# Nanobody substitutions at a surface site of an archaeal FeoA-like protein

A histidine on a strand of the target meets two aromatic rings and a stretch of backbone from the binder. The target is an archaeal ferrous iron transporter FeoA-like domain-containing protein, possibly a single domain of it, and the binder is a 123-residue nanobody. All structures and binding effects described here come from computational prediction, not from experiment.

Target sequence: MKTEISLDNMKNAHGRVCRIEGGYGLKRHLACLGIRPNKEISRVASQPFRGPVVVEVDGKQVAVGRGMCRRIWVEVEE

Starting nanobody: QVKLEESGGGSVQAGGSLRLSCAASGHSDNNYFMGWFRQVPGKEREGVARIYIRSGSTWYADSVRDRFTISQDNAKNTVYLQMNSLKLEDTAIYYCTLRNAKYAVSDLKKYVWGQGTQVTVSS

The predicted pose of the binder on its target:
Amino acid sequence: MKTEISLDNMKNAHGRVCRIEGGYGLKRHLACLGIRPNKEISRVASQPFRGPVVVEVDGKQVAVGRGMCRRIWVEVEE
Amino acid sequence: QVKLEESGGGSVQAGGSLRLSCAASGHSDNNYFMGWFRQVPGKEREGVARIYIRSGSTWYADSVRDRFTISQDNAKNTVYLQMNSLKLEDTAIYYCTLRNAKYAVSDLKKYVWGQGTQVTVSS
């Protein structure tokens, strides 16, 4: 069964970006980092209590601030 | 209990090719990665390549990009690492690995590790 969860709350370390909540500017910024719908995304380390989430997209590590993480929705398997 | 059965490896001259195989058993779904790490004695293990079994998506270390190819045969629960254009610096012990996708990439204690296969590249 697949569910959608924000990157901020993502419990599984791997999923597929399904949608980004925000305006055109935010979507463009994330796309420049490689974070776009249909991209697979992996958390590099255990989810931190505070601070940015480091993810791997297209083989590159990207640090994403928590505000942006709340807007990135990921489809994960349960 | 998940088990990994490794095969392949050996010695080859620089510029040559080798193919590693790794068969997995003892798990019930396809929500996992398989791949290889390698280790030169006295150095830390480094990731080489991995594949997400569910989607077929792959990842490669920069040092092997365009020379190594990881692939899967789901009917046999087996992954292969085709290593082409081998260089002296590719000499190492290669470990097949399996990781459930719920664990983070760097959480090495959650990986299942094979016994290791020596690959030696000579000039």

Residues are numbered sequentially along each chain, not by an antibody scheme. The histidine is target His14, and the rings belong to binder Phe33 in CDR1 and Tyr52 in CDR2. CDR2 also faces the target's acidic residues: Arg50 pairs with Glu56, Arg54 pairs with Glu77, and Ser55 and Ser57 hydrogen-bond to Glu40. Binder Trp59 rests on target Gly59, while CDR3 makes backbone hydrogen bonds to target Ala13, His14, Arg43 and Val44.

Each variant is built on and compared with the current lead, the best design up to that point.

## Lysine in place of Arg54

Lysine at this CDR2 position is predicted to strengthen binding, and the variant becomes the current lead. Like the arginine, it lies against target Glu77 and forms a salt bridge with it. It also comes near the like charge of target Lys2, so the contacts do not explain the gain.

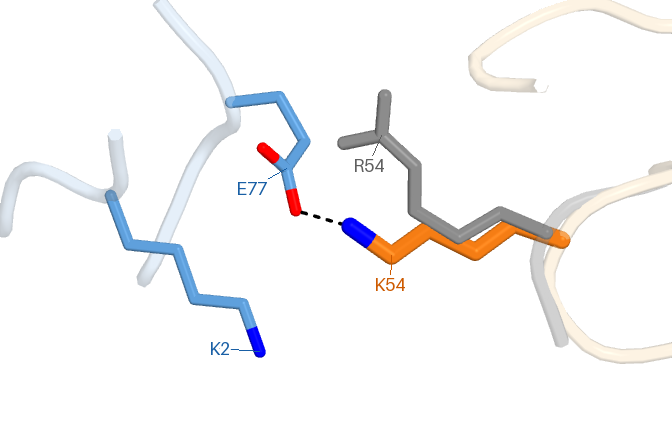
Lysine in place of Arg54 beside target Lys2 and Glu77, with the old side chain gray, the new one orange and target residues blue. Dashes in these pictures mark polar contacts in a single prediction; only those that persist from model to model count as bonds in the text.

## Valine in place of Ala101

Predicted affinity is lower with valine at CDR3 position 101, and alanine stays. Valine adds side-chain contact with target His14 but gives up the backbone hydrogen bond to it, keeping the one to Ala13. Neighboring binder Lys102 also loses its contact with target Asn12 and its backbone bond to Ala13. The branched side chain probably displaces this closely paired stretch of loop.

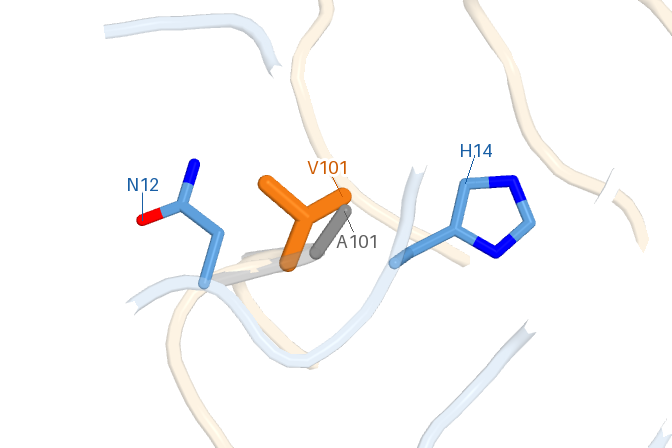
Valine in place of Ala101, with target Asn12 and His14.

## Tryptophan in place of Phe33

Tryptophan at CDR1 position 33 is predicted to be strongly deleterious and is not kept. The phenylalanine ring lies against target His14, whereas the variant has no reliable modelled placement on the target. The larger indole may not fit the same space.

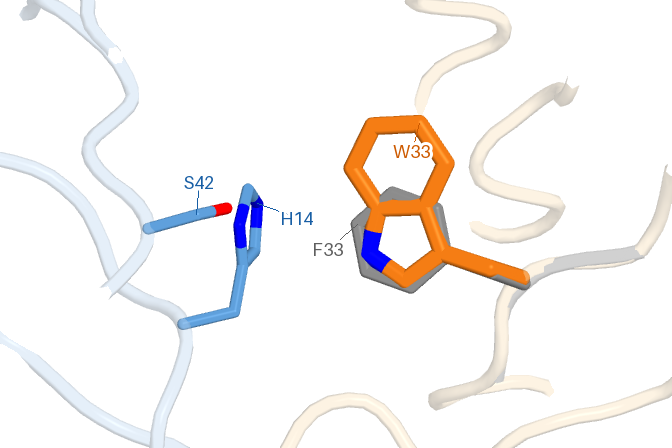
Tryptophan in place of Phe33, overlaid on the earlier pose, with target His14 and Ser42.

## Proline in place of Ser106

Predicted affinity falls sharply with proline at this CDR3 position, so serine remains. Ser106 hydrogen-bonds to the backbone of target Val44 through both its main chain and its side chain. Proline has neither an amide hydrogen nor a hydroxyl, which may explain why no credible complex emerges.

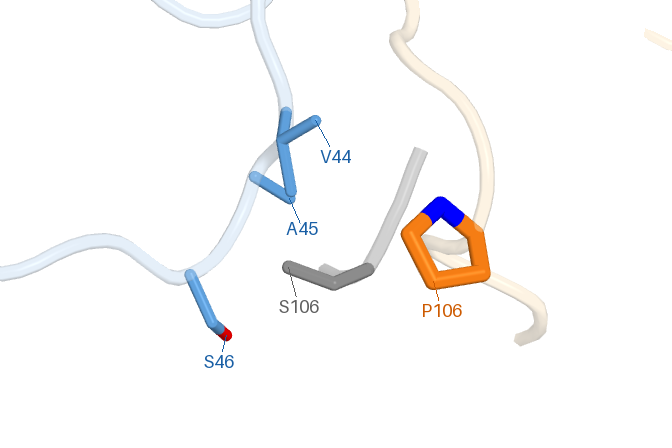
Proline in place of Ser106, with target Val44, Ala45 and Ser46.

## Leucine in place of Ser57

This CDR2 substitution is predicted to weaken binding greatly and is discarded. Ser57 donates a hydrogen bond to target Glu40. Leucine cannot do so and would bring a bulky nonpolar group near the carboxylate, although the variant's position is too uncertain to confirm this.

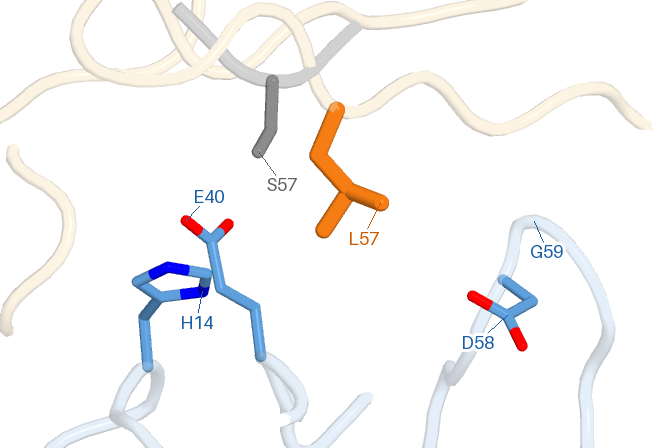
Leucine in place of Ser57, with target His14, Glu40, Asp58 and Gly59.

## Serine in place of Phe33

With serine at position 33, predicted affinity is far lower, and phenylalanine is retained. No dependable binding mode is found. Serine is probably too small to cover target His14 as the ring does, so neither enlarging nor shrinking this side chain has helped.

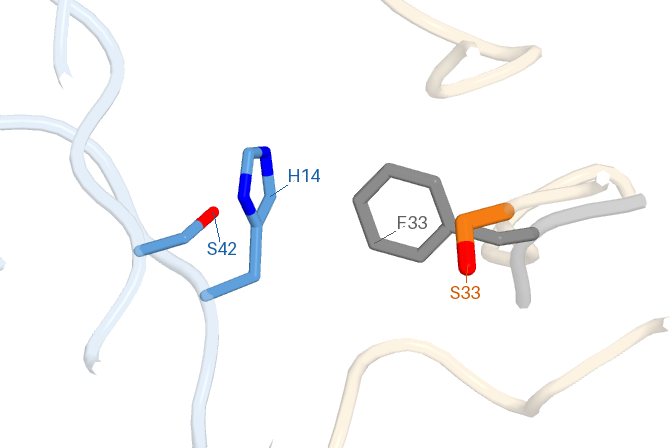
Serine in place of Phe33, with target His14 and Ser42.

## Methionine in place of Val105

Predicted affinity rises with methionine at CDR3 position 105, and this variant becomes the current lead. Valine touches target Val44 and makes backbone hydrogen bonds with Arg43 and Val44. Methionine no longer shows those bonds, but it keeps the side-chain contact with Val44 and extends to target Glu56. The wider reach of the long, flexible side chain appears to outweigh the loss.

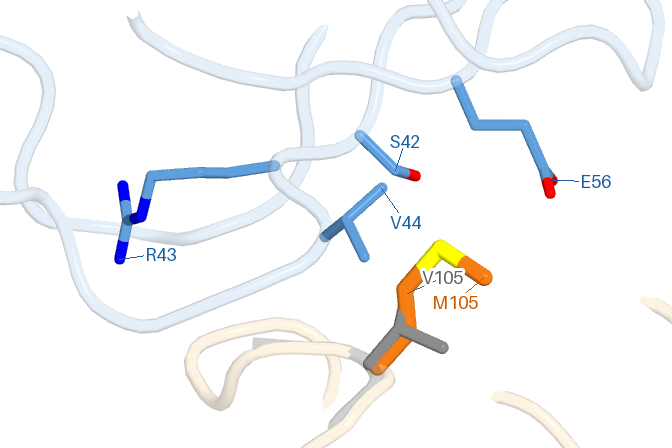
Methionine in place of Val105, with target Ser42, Arg43, Val44 and Glu56.

## Tyrosine in place of both Phe33 and Ser55

Together, the two tyrosines are predicted to be highly deleterious, and neither is adopted. One adds a hydroxyl to the ring facing target His14, and the other puts a large ring where serine bonds to target Glu40. Either could crowd the interface, but the complex is poorly defined and their effects cannot be separated.

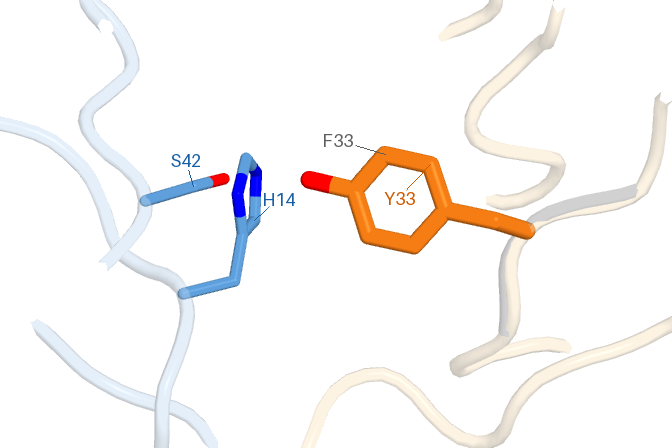
Tyrosine in place of Phe33, overlaid on the earlier pose, with target His14 and Ser42.

## Phenylalanine in place of Ala101

Phenylalanine at position 101 is predicted to weaken binding severely, so alanine again stays. In the current lead, Ala101 only grazes target Ala13 and His14, and the variant has no trustworthy placement. Taken with the milder penalty for valine, this suggests that light contact here does not mean room for a larger side chain.

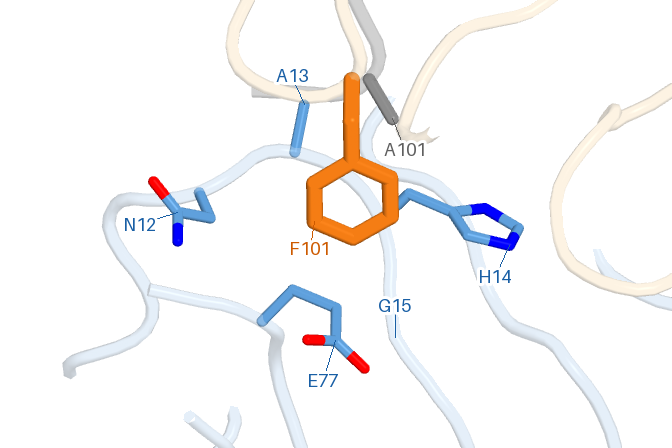
Phenylalanine in place of Ala101, overlaid on the earlier pose, with target Asn12, Ala13, His14, Gly15 and Glu77.

## Glycine in place of Ser57

Predicted affinity falls steeply with glycine at position 57, and the substitution is dropped. The variant does not dock convincingly. Because glycine adds no bulk, crowding cannot account for both results at this position. Glycine and leucine both remove the hydroxyl that bonds to target Glu40, which is the likelier common cause.

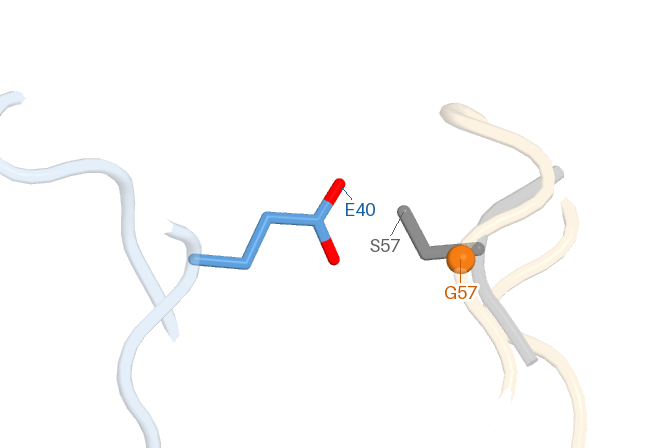
Glycine in place of Ser57, with target Glu40.

## Isoleucine in place of Lys54 and phenylalanine in place of Ser55

This CDR2 pair gives much lower predicted affinity and is not carried forward. It removes both the salt bridge to target Glu77 and a hydrogen bond to target Glu40, and no reliable complex results. Nonpolar side chains plausibly suit these carboxylates poorly, but neither substitution can be blamed alone.

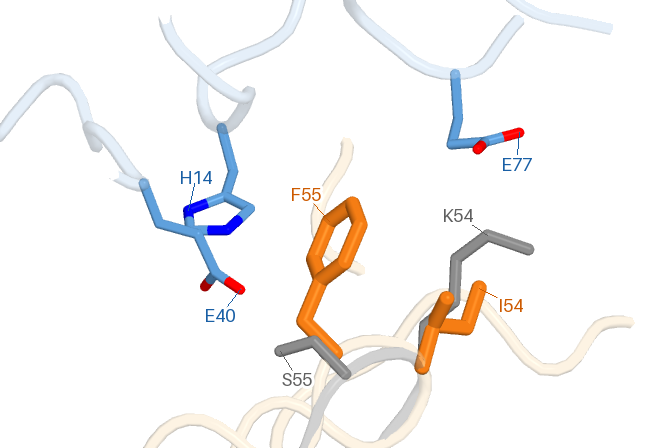
Isoleucine in place of Lys54 and phenylalanine in place of Ser55, overlaid on the earlier pose, with target His14, Glu40 and Glu77.

## Valine in place of Tyr52

A large fall in predicted affinity follows this CDR2 substitution, and tyrosine is kept. Tyr52 joins Phe33 in contacting target His14, whereas the variant's binding mode is unresolved. A short, branched valine probably cannot replace the broad aromatic face.

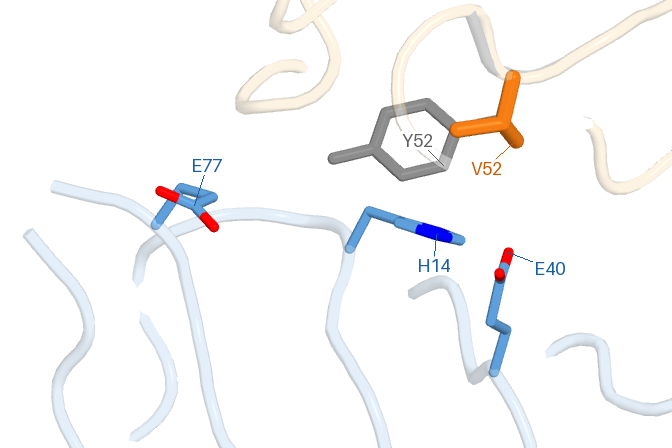
Valine in place of Tyr52, overlaid on the earlier pose, with target His14, Glu40 and Glu77.

## Alanine in place of Ser55

Alanine at position 55 is predicted to be neutral, and the current lead keeps its serine. The hydrogen bond to target Glu40 gives way to a faint contact. This bond therefore seems dispensable, unlike the one Ser57 makes to the same glutamate.

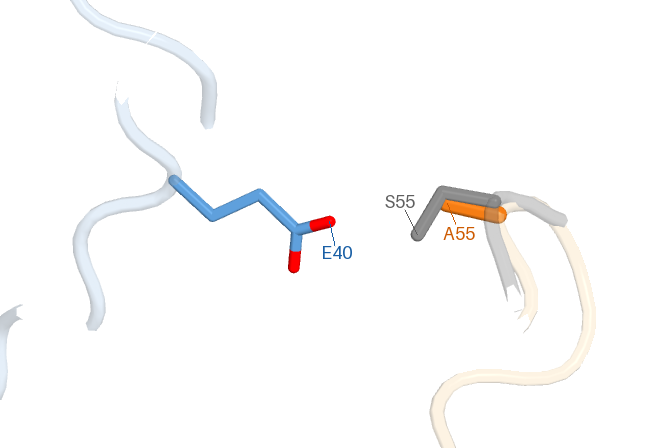
Alanine in place of Ser55, with target Glu40.

## Tyrosine in place of Arg50

Tyrosine at CDR2 position 50 is predicted to weaken binding markedly and is set aside. Arg50 forms a salt bridge with target Glu56, which an uncharged ring cannot reproduce. The variant lacks a credible placement, possibly because of the lost charge, the altered shape or both.

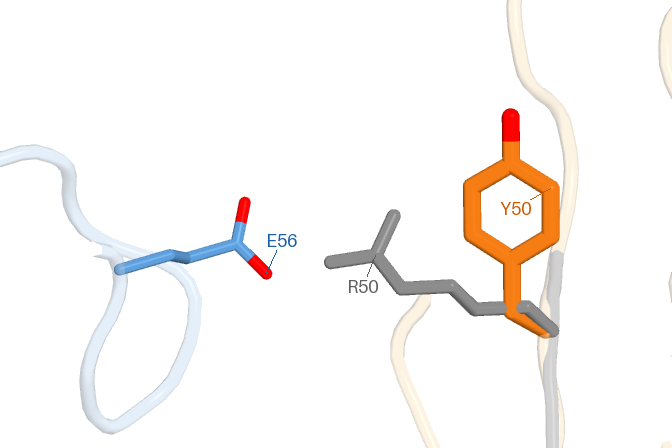
Tyrosine in place of Arg50, overlaid on the earlier pose, with target Glu56.

## Glutamine in place of Phe33

Predicted affinity is much lower with glutamine at position 33, and the current lead stands. Glutamine is closer to phenylalanine in size than serine is, yet the complex is again poorly defined. With the tryptophan result, this suggests that target His14 is best met by a flat, nonpolar ring of about phenylalanine's size.

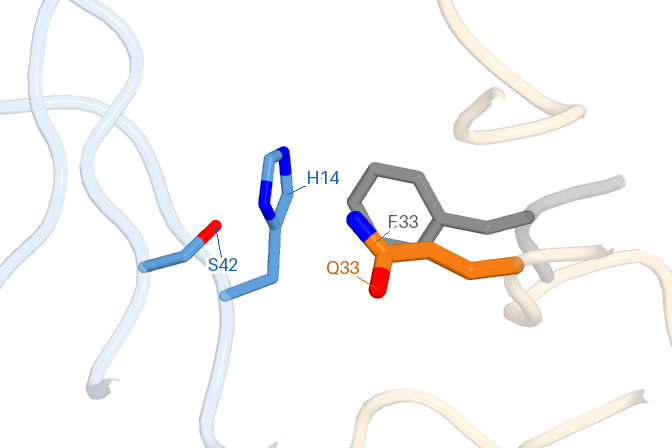
Glutamine in place of Phe33, with target His14 and Ser42.

## Serine in place of Tyr52 and leucine in place of Lys54

The combination is predicted to be strongly deleterious and is not retained. It takes a ring away from target His14 and a positive charge away from target Glu77, leaving no dependable binding mode. Losing Tyr52 may be sufficient, as the valine variant suggests, so the effect of leucine is unknown.

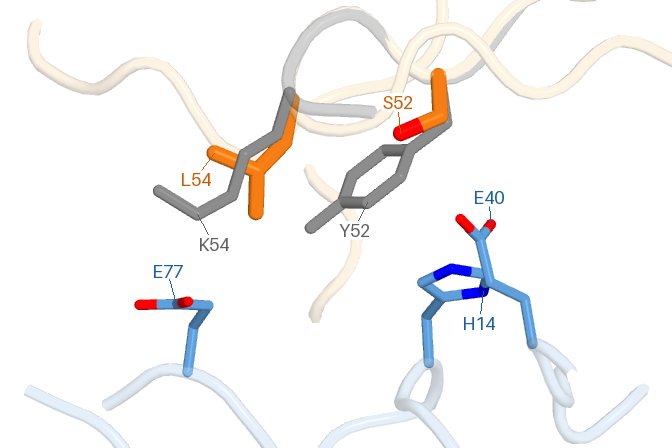
Serine in place of Tyr52 and leucine in place of Lys54, overlaid on the earlier pose, with target His14, Glu40 and Glu77.

## Aspartate in place of Ser55

With aspartate at position 55, predicted affinity falls a long way, and serine remains. The variant cannot be placed reliably. Since alanine is tolerated, losing the serine's hydrogen bond is an unlikely cause. Repulsion between the new carboxylate and target Glu40 is more plausible.

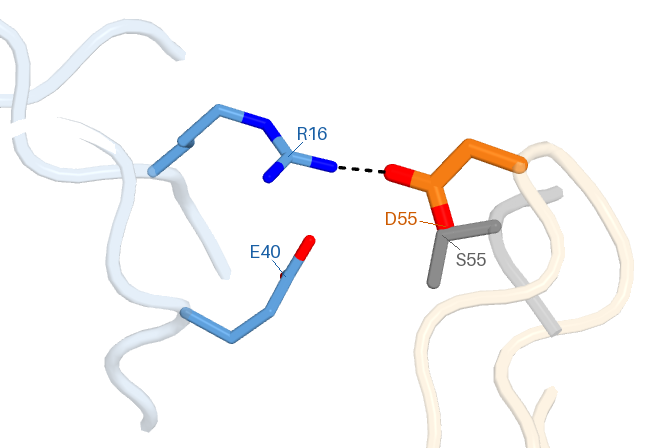
Aspartate in place of Ser55, with target Arg16 and Glu40.

## Serine in place of Asn30 and tyrosine in place of Ala104

Predicted affinity is higher with this pair, and both substitutions enter the current lead. In CDR3, Ala104 contacts only target Ala45, whereas tyrosine spreads across Ala13, Arg43, Val44, Ala45 and Ser46. Position 30 in CDR1 makes no consistent target contact as either asparagine or serine. The added packing is the likelier source of the gain, but no variant isolates it.

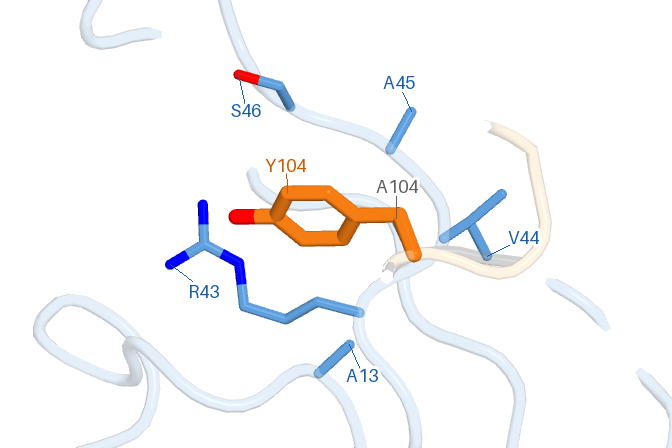
Tyrosine in place of Ala104, with target Ala13, Arg43, Val44, Ala45 and Ser46.

## Serine in place of Phe33 and lysine in place of Tyr104

These substitutions are predicted to weaken binding greatly, and the current lead is unchanged. They remove the rings lying on target His14 and on the Arg43 to Ser46 segment, and no convincing complex forms in the prediction. Serine at position 33 already carries a large penalty alone, so the result says little about lysine at 104.

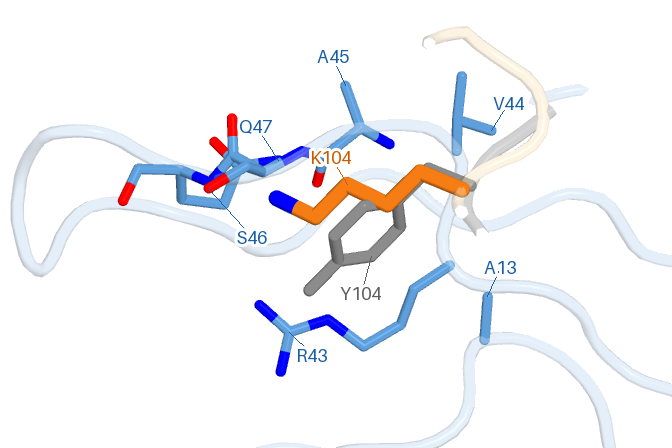
Lysine in place of Tyr104, overlaid on the earlier pose, with target Ala13 and Arg43 through Gln47.

## The final design

The best design overall carries serine in place of Asn30, lysine in place of Arg54, tyrosine in place of Ala104 and methionine in place of Val105. Its predicted affinity is much higher than that of the starting nanobody, although the modelled interface is only moderately certain. Binder Asn31 now also contacts target Glu77.

Final nanobody: QVKLEESGGGSVQAGGSLRLSCAASGHSDSNYFMGWFRQVPGKEREGVARIYIKSGSTWYADSVRDRFTISQDNAKNTVYLQMNSLKLEDTAIYYCTLRNAKYYMSDLKKYVWGQGTQVTVSS

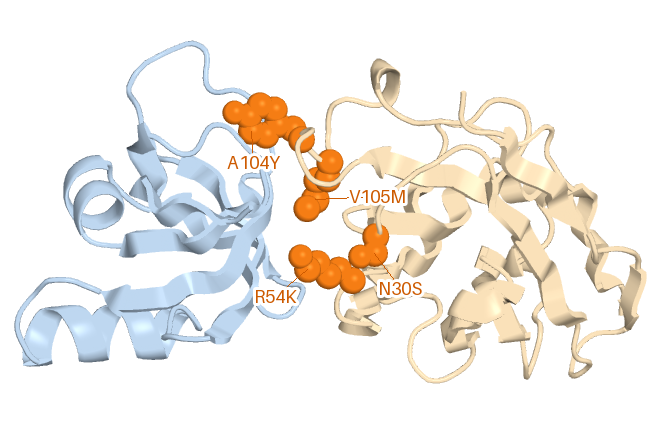
The whole final complex, with the target pale blue, the binder pale orange and the side chains that differ from the start as orange spheres.

## What the predictions favor at this site

Around target His14, the predictions favor phenylalanine at binder position 33 and tyrosine at 52, with a small alanine at 101 that lets CDR3 approach the target backbone. The acidic residues are best met by arginine at 50 for Glu56, serine at 57 for Glu40 and lysine at 54 for Glu77, although the charge at 54 is never removed on its own. Position 55 accepts a small, uncharged serine or alanine.

Room for larger side chains appears along target Arg43 to Ser46. The predictions favor methionine at binder position 105 and, with the caveat that it arrives alongside Ser30, tyrosine at 104, while Ser106 holds the backbone of target Val44. They disfavor replacing either ring at His14, adding bulk at 101, placing proline at 106, removing Arg50 or the Ser57 hydroxyl, and setting a negative charge beside target Glu40.